# Designing a minibinder for ribosomal protein L13a

The target is the eukaryotic 60S ribosomal protein L13a.

Target sequence: MFTKTIVIDAKGHLLGRLAAKVAKELLSGQEIVVVRCEELNISGPLYRNKLKWADFLNLTCNTNHARGHRHARSPSKIFWRAVRGMLPHKTARGQAALDNMKVFEGVPAPYDKVKRVVVPSALRVVKLEQTRKYTVLGRLASEVGWKYRTVVAKLEVQRKQRSAIFYRKAALIKAYKAQAAKKFSA

Starting binder sequence: SDDDEEVETLEFKISDDILEELVDEILEKAKELKEEFDSDPYPDIQIEDKDDGTARVKIILIGEKGSEEELKRMLRAFRRIVRRFRRRHR

Co-folded model of the target and the binder:
């Protein structure tokens, strides 16, 4: 109850570094929402990360899915599991911390209308040389069974168009109010 | 969002294999209906992947104050689309 909910735009952030920072803040009681998880980055080329990702699933998940399919590999669930792995999630404290986090692909309402922040210590462009290869999590997830990359991309186009119209209207209303205040101050 | 917005919600489960086509048709229908409307309502579509080859879809339909009837028309059209897809595609 110390601060309002922080909404983090995950685009361009290194998955591991962001997960560590988020886990620390969740343990201190901060409510956090992470949006655009499909735009998280992982250092290294795609083929290497696909191999590492297969190993990660084998070591950290005793079963893949009830039906033997790998379809539920969404970027938000991947991030959620990374954060969980950094919390004492078997304790009441860890479960309470994890309950303070929400994760999403894209930017759903109402988070499309609030300020979203970045975590500079986790940004790829801050932490990696610009020539270093990296992988976008949505691309990786789609290659290991996530089927909704295209759908999420379409919805994000719609959101960005709507957001642009909203901020244009807000700027016009602000200008109109300033003109009206000036007109009536004589 | 503003206190003056109208909101309608539709939630359903659908097969992974037809989700993209369903979303495309919903967005296209929304575009068609908005041409008939005085307001500018829009769907916010949220997708939760389930492990069993299906997705849970939540459509939050958001409109301006006074647009309740237009939202309900759009929601009814979305329900017809969803029923058609579930019947044919499972």
């Amino acid at each position: 109850m110390f601060t309002k909910t922080i909404v983090i735009d995950a685009k361009g952030h290194l998955l591991g570094r962001l997960a560590a920072k988020v886990a620390k803040e969740l343990l201190s009681g901060q409510e956090i929402v992470v949006v655009r998880c499909e735009e998280l980055n992982i250092s290294g080329p795609l083929y290497r990360n696909k191999l590492k990702w297969a190993d990660f699933l084998n070591l950290t998940c005793n079963t893949n899915h009830a039906r033997g399919h790998r379809h539920a590999r969404s970027p938000s669930k991947i991030f959620w599991r990374a954060v969980r792995g950094m919390l004492p999630h078997k304790t009441a404290r860890g479960q309470a911390a994890l309950d303070n986090m929400k994760v999403f692909e894209g930017v759903p309402a109402p988070y499309d209308k609030v300020k979203r922040v970045v975590v500079p210590s986790a940004l790829r462009v801050v932490k990696l040389e610009q020539t270093r290869k990296y992988t976008v999590l949505g691309r990786l997830a789609s290659e290991v069974g996530w089927k909704y990359r295209t759908v999420v991309a379409k919805l994000e186009v719609q959101r960005k168009q709507r957001s642009a119209i909203f901020y244009r209207k807000a700027a016009l209303i602000k200008a109109y109010k300033a003109q009206a205040a000036k007109k009536f101050s004589a | 969002s503003d206190d003056d917005e109208e909101v309608e919600t539709l939630e359903f489960k659908i097969s992974d294999d037809i989700l993209e086509e369903l979303v495309d048709e919903i967005l296209e229908k929304a575009k068609e209906l908005k041409e008939e409307f005085d307001s500018d309502p829009y769907p916010d579509i949220q997708i939760e992947d389930k492990d069993d080859g299906t997705a849970r879809v939540k459509i939050i339909l958001i409109g301006e104050k006074g647009s309740e009837e237009e939202l309900k028309r759009m929601l009814r059209a979305f329900r017809r689309i969803v029923r058609r897809f579930r019947r044919r595609h499972r």

All structures and binding changes described here are computed predictions, not measurements.

1. Do the binder mutations D16N and L19F improve the predicted fit to the target? No, modelled binding worsens. Asn16 keeps the loop's hydrogen bond to target Tyr148 but no longer packs against that residue or Lys147. In the first helix, Phe19 still meets Tyr148 and also reaches target Val151, while binder Ile47 loses touch with that valine, perhaps crowded out by the ring. The starting design remains the template for further mutations.

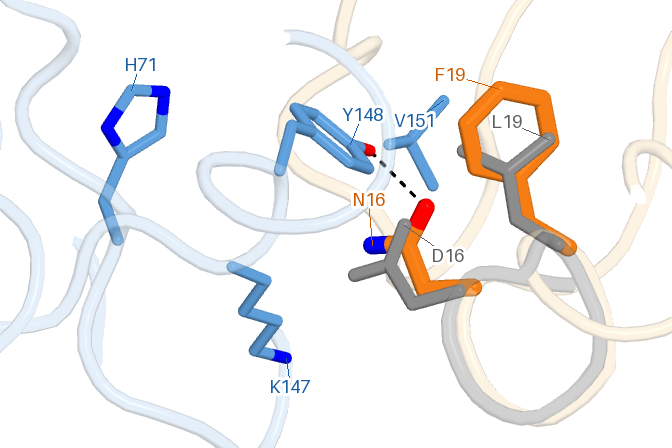
D16N and L19F beside target Lys147, Tyr148 and Val151, with old side chains gray, new ones orange and target residues blue. Dashes in these pictures mark polar contacts in a single prediction; the discussion ignores those that don't recur across predictions.

2. True or false: the E20F and D44N variant binds about as well as the template? False; it is predicted to bind worse. Phe20 lies against the target helix but cannot form the salt bridge that Glu20 makes with target Lys154. On the second strand, Asn44 keeps a hydrogen bond to the backbone of target Ala109 but leaves Pro108. Either loss could matter, and neither mutation is retained.

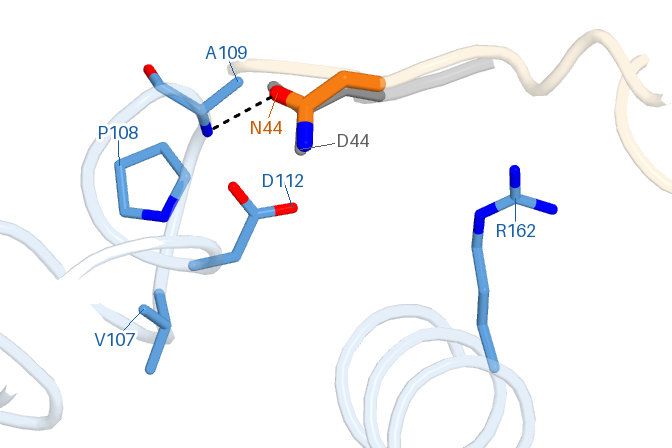
D44N near target Pro108, Ala109 and Asp112.

3. Are L27D and Y42Q likely to harm binding? Yes, the predicted loss is large. In the template, helical Leu27 grazes target Leu155 and Gln158, and strand residue Tyr42 rests against target Arg162. The variant has no reliable bound arrangement, so its contacts cannot be read. Removing two large, mostly nonpolar side chains may be the cause, and both mutations are dropped.

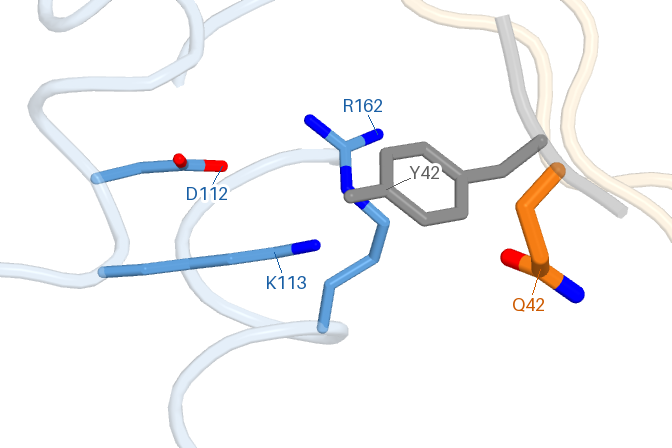
Y42Q with target Asp112, Lys113 and Arg162.

4. Could K50M boost affinity for the target? Yes, stronger binding is predicted. Loop residue Lys50 has no lasting target contact, and Met50 only brushes target Lys77. So faint a contact explains little, but removing a positive charge near a lysine plausibly helps. This variant becomes the template.

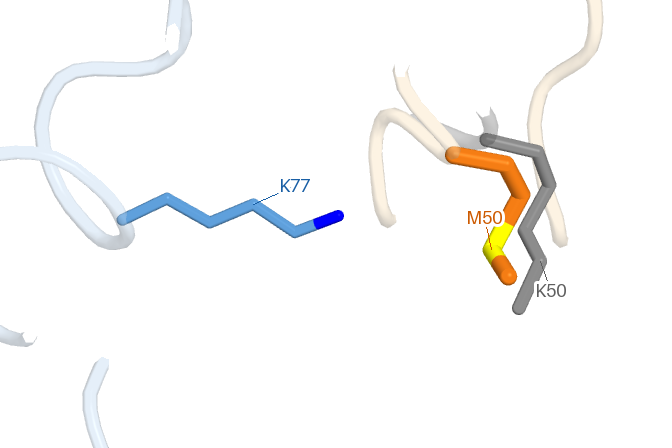
K50M next to target Lys77.

5. What is the call on K13R with D44S: keep, cut or indifferent? Keep; predicted binding improves, and both join the template. Position 13, on the first strand, stays clear of the target with either side chain. Ser44 gives up target Pro108 but preserves the packing and backbone hydrogen bond at Ala109, and binder Tyr42 gains contact with target Lys113. A small polar group may suit this spot, though D44S is not tested alone.

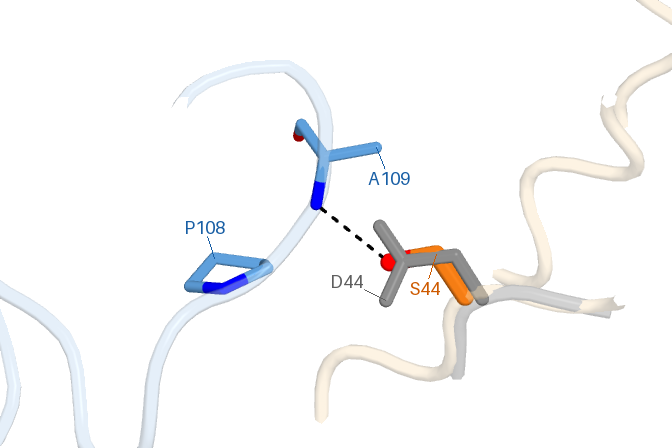
D44S beside target Pro108 and Ala109.

6. Do S44A and I45M make the modelled interface more complementary? No, predicted binding falls sharply. Without a hydroxyl, Ala44 loses the hydrogen bond and hardly meets target Ala109. Met45 packs against target Leu155 as Ile45 does, but binder Leu27 loses that leucine and Tyr42 loses target Lys113. The missing hydrogen bond is a likely cause, although methionine may also support the strand less well. Both are rejected.

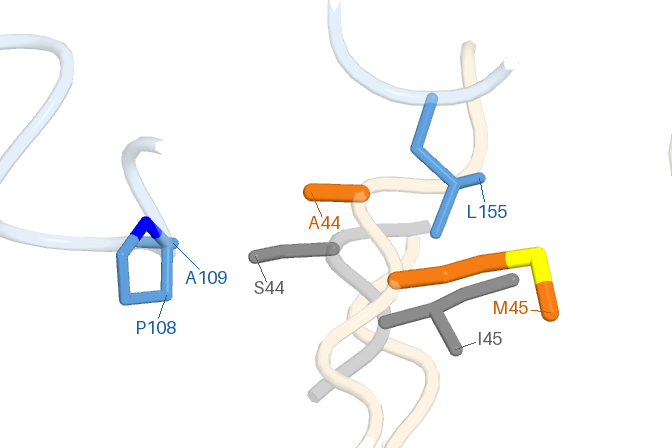
S44A and I45M with target Pro108, Ala109 and Leu155.

7. True or false: D52E leaves binding about level with the template? False; the variant is expected to bind worse. Loop residue Asp52 has no stable target partner, and the longer Glu52 just skims target Arg70 without forming a salt bridge. These contacts do not explain the decline. Asp52 stays.

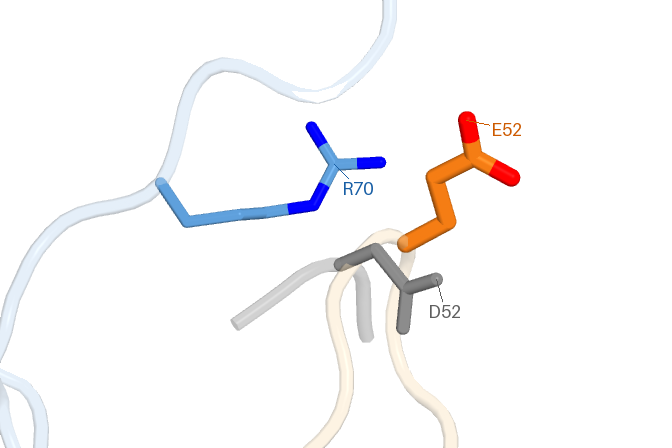
D52E near target Arg70.

8. Are D51G and A55P likely to be harmful? No, they are predicted to help, and both are carried forward. Asp51 packs against target Arg70 and pairs with Lys77, whereas Gly51 only grazes target His71 and Ala72. Pro55 sits on target Tyr148 as alanine does, and binder Asp49 gains target Trp146 while losing a backbone hydrogen bond to Lys77. Since the gain comes despite a lost salt bridge, a better loop shape may be responsible.

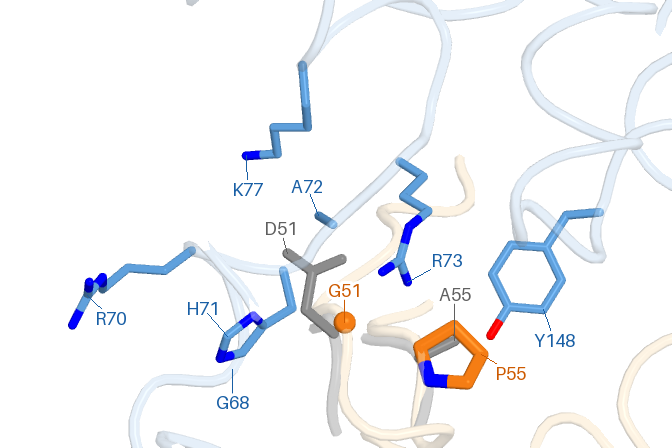
D51G and A55P with target Arg70, His71, Ala72, Lys77 and Tyr148.

9. Could P55V raise affinity? No, predicted binding stays about level. Valine packs against target Tyr148 just as proline does, while contacts elsewhere are both gained and lost. Proline's rigid ring therefore seems unnecessary here, and another compact nonpolar side chain can serve. The template keeps Pro55.

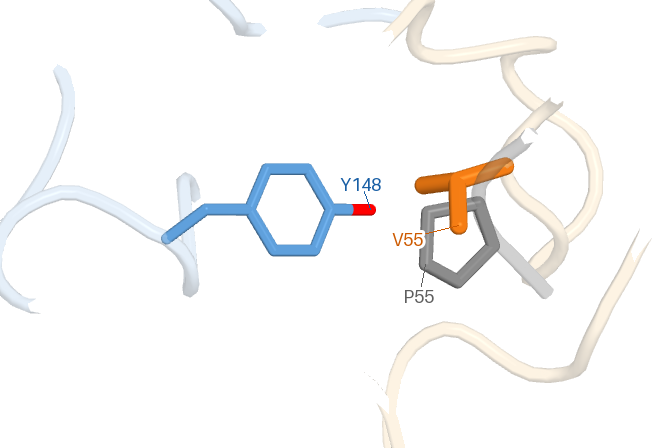
P55V against target Tyr148.

10. Should D24E with L27K be kept, cut or treated as indifferent? Cut; modelled binding is far worse. In the first helix, Asp24 packs and forms a salt bridge with target Lys154, which Glu24 scarcely reaches. Lys27 lies against target Gln158 but loses leucine's light contact with Leu155. A positive charge is plausibly unwelcome beside this basic target helix.

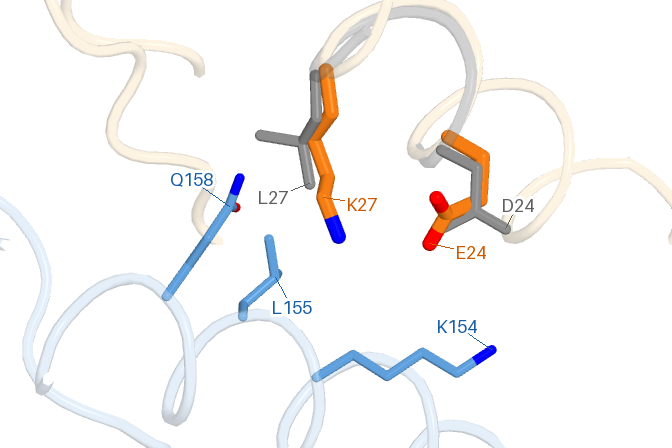
D24E and L27K facing target Lys154, Leu155 and Gln158.

11. Do T9I, I18D and I47L improve the fit? No, predicted binding is essentially unchanged. Positions 9 and 18 make no consistent target contact before or after. On the second strand, Leu47 holds on to target Val151 and trades Tyr148 for Leu155, apparently an even exchange of hydrophobic partners. The template stays as it is.

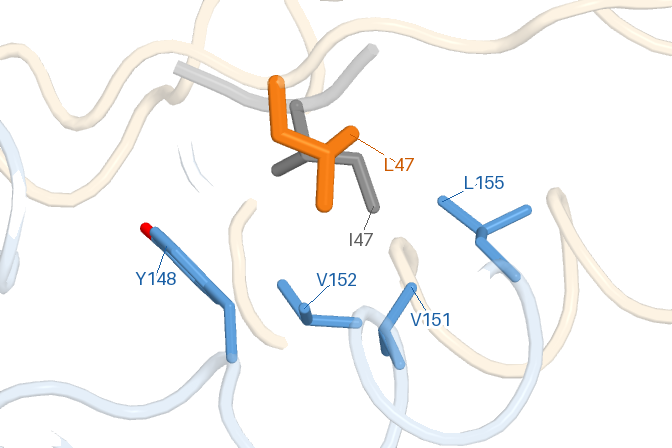
I47L among target Tyr148, Val151 and Leu155.

12. True or false: the D2H, Q46N and I62V variant binds about as well as the template? False; it is predicted to bind better and becomes the template. Position 2 has no steady contact either way. Gln46 packs against target Phe104, while the shorter Asn46 lightly touches Phe104, Glu105 and Pro108. On the third strand, Val62 swaps firm contact with target Ala109 for glancing contact with Ala109 and Lys113. These looser contacts do not account for the gain.

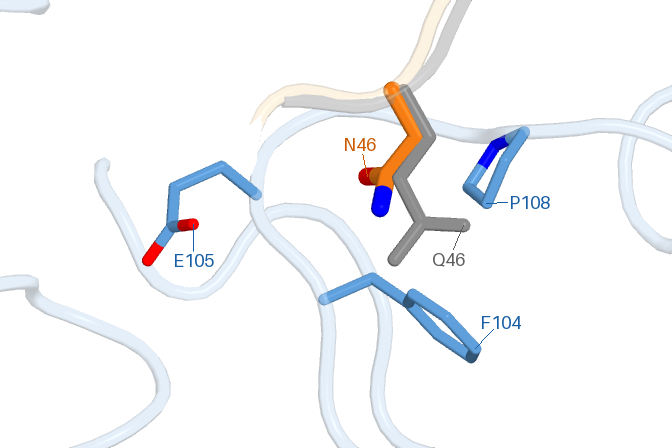
Q46N near target Phe104, Glu105 and Pro108.

13. Are E5D, E20S and V23A likely to hurt binding? No, their predicted effect is neutral. Asp5 preserves the salt bridge to target Lys113. Ser20 replaces the salt bridge to target Lys154 with a hydrogen bond, and both it and Ala23 give up close packing on target Val151. Compared with the Phe20 variant, this suggests that a polar partner for Lys154 matters more than bulk. None is adopted.

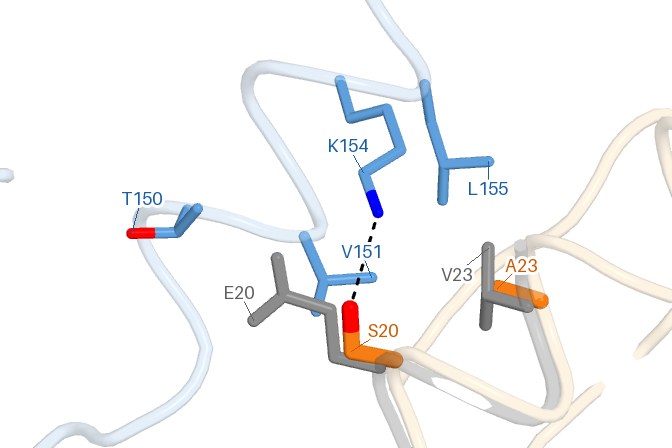
E20S and V23A beside target Val151 and Lys154.

14. Could D24E and N46L strengthen binding? No, it is expected to stay about the same. Glu24 maintains the salt bridge to target Lys154 this time, which casts suspicion on L27K in variant 10. Leu46 packs more closely than asparagine against target Phe104 and Pro108, but binder Glu48 loses its packing on target Lys77. The template is unchanged.

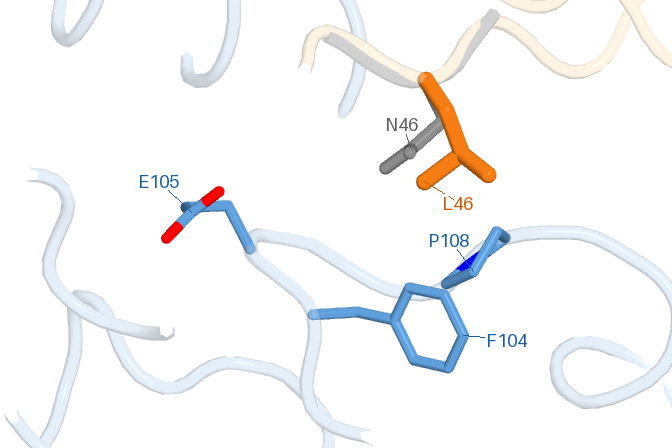
N46L with target Phe104, Glu105 and Pro108.

15. What is the call on D16P with L19S? Cut; predicted binding weakens. Pro16 touches target Lys147 and Tyr148 but cannot reproduce aspartate's salt bridge to the former or hydrogen bond to the latter. Ser19 barely reaches Tyr148, which leucine packs against. Both polar and hydrophobic contacts are lost, so either mutation could be responsible.

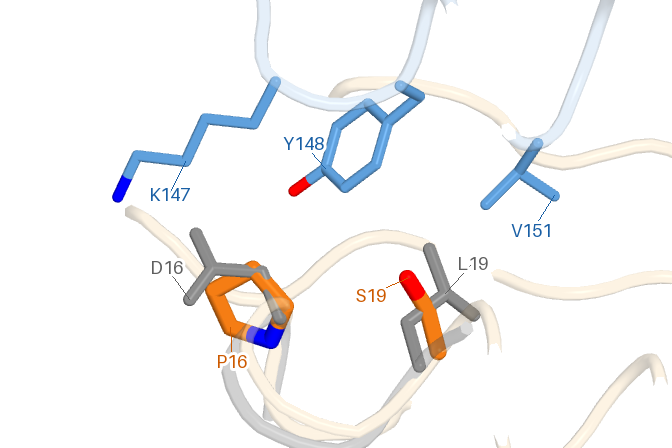
D16P and L19S near target Lys147, Tyr148 and Val151.

16. Do D49Q and I60V improve complementarity? No, computed binding worsens. Gln49 still packs against target Trp146 and Tyr148 and adds hydrogen bonds to the backbones of Gly145 and Lys147, but it leaves Ser74. On the third strand, Val60 keeps isoleucine's contact with target Ala109. Losing a negative charge near basic target residues may outweigh the new bonds. Neither mutation is kept.

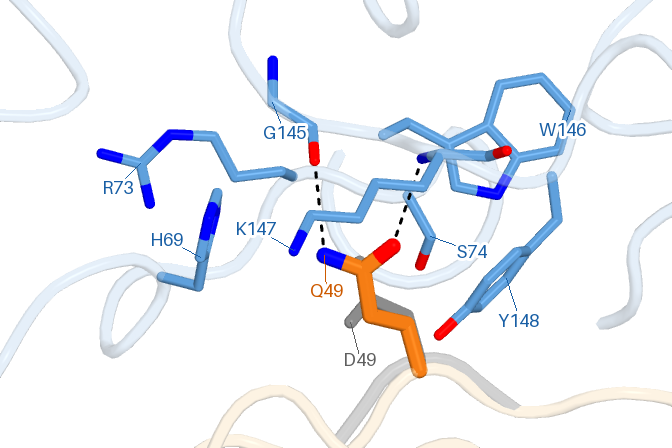
D49Q with target Ser74, Gly145, Trp146, Lys147 and Tyr148.

The best design is variant 12, which carries D2H, K13R, D44S, Q46N, K50M, D51G, A55P and I62V. It is predicted to bind far better than the starting design, with a confidently modelled interface.

Final binder sequence: SHDDEEVETLEFRISDDILEELVDEILEKAKELKEEFDSDPYPSINIEDMGDGTPRVKIILVGEKGSEEELKRMLRAFRRIVRRFRRRHR

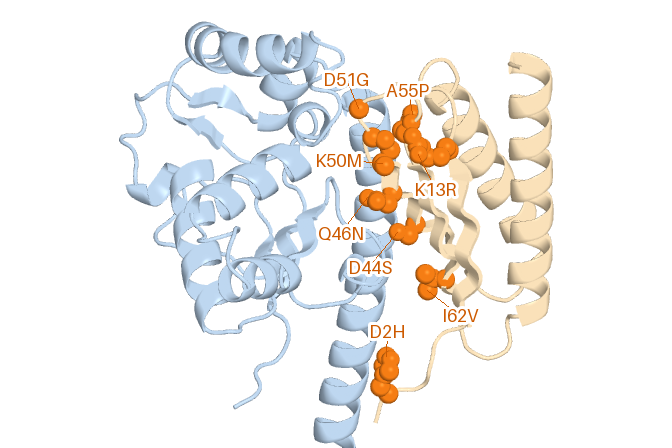
The final complex, with the target pale blue, the binder pale orange and side chains that differ from the start shown as orange spheres.

Against this target, the predictions favor a hydrophobic center bordered by acidic and polar groups. Binder Leu19, Val23, Leu27, Ile45, Ile47 and Pro55 cover target Tyr148, Val151 and Leu155, with room for alanine at 23, leucine at 47 or valine at 55. Around them, binder positions 5, 16 and 24 offer acids to target Lys113, Lys147 and Lys154, and position 20 gives Lys154 another polar partner. Binder Ser44 bonds to the backbone of target Ala109, and Tyr42 reaches target Asp112, Lys113 and Arg162. In the binder loop, the favored combination is Asp49, an uncharged residue at 50, Gly51 and Asp52.

The predictions argue most strongly against variants that put a charge at binder position 27 or remove the hydrogen bond at 44. They also disfavor those that replace Asp16 and Leu19, put an aromatic ring at 20 or neutralize Asp49. Each of these warnings comes from paired mutations, so the share due to any one position remains uncertain.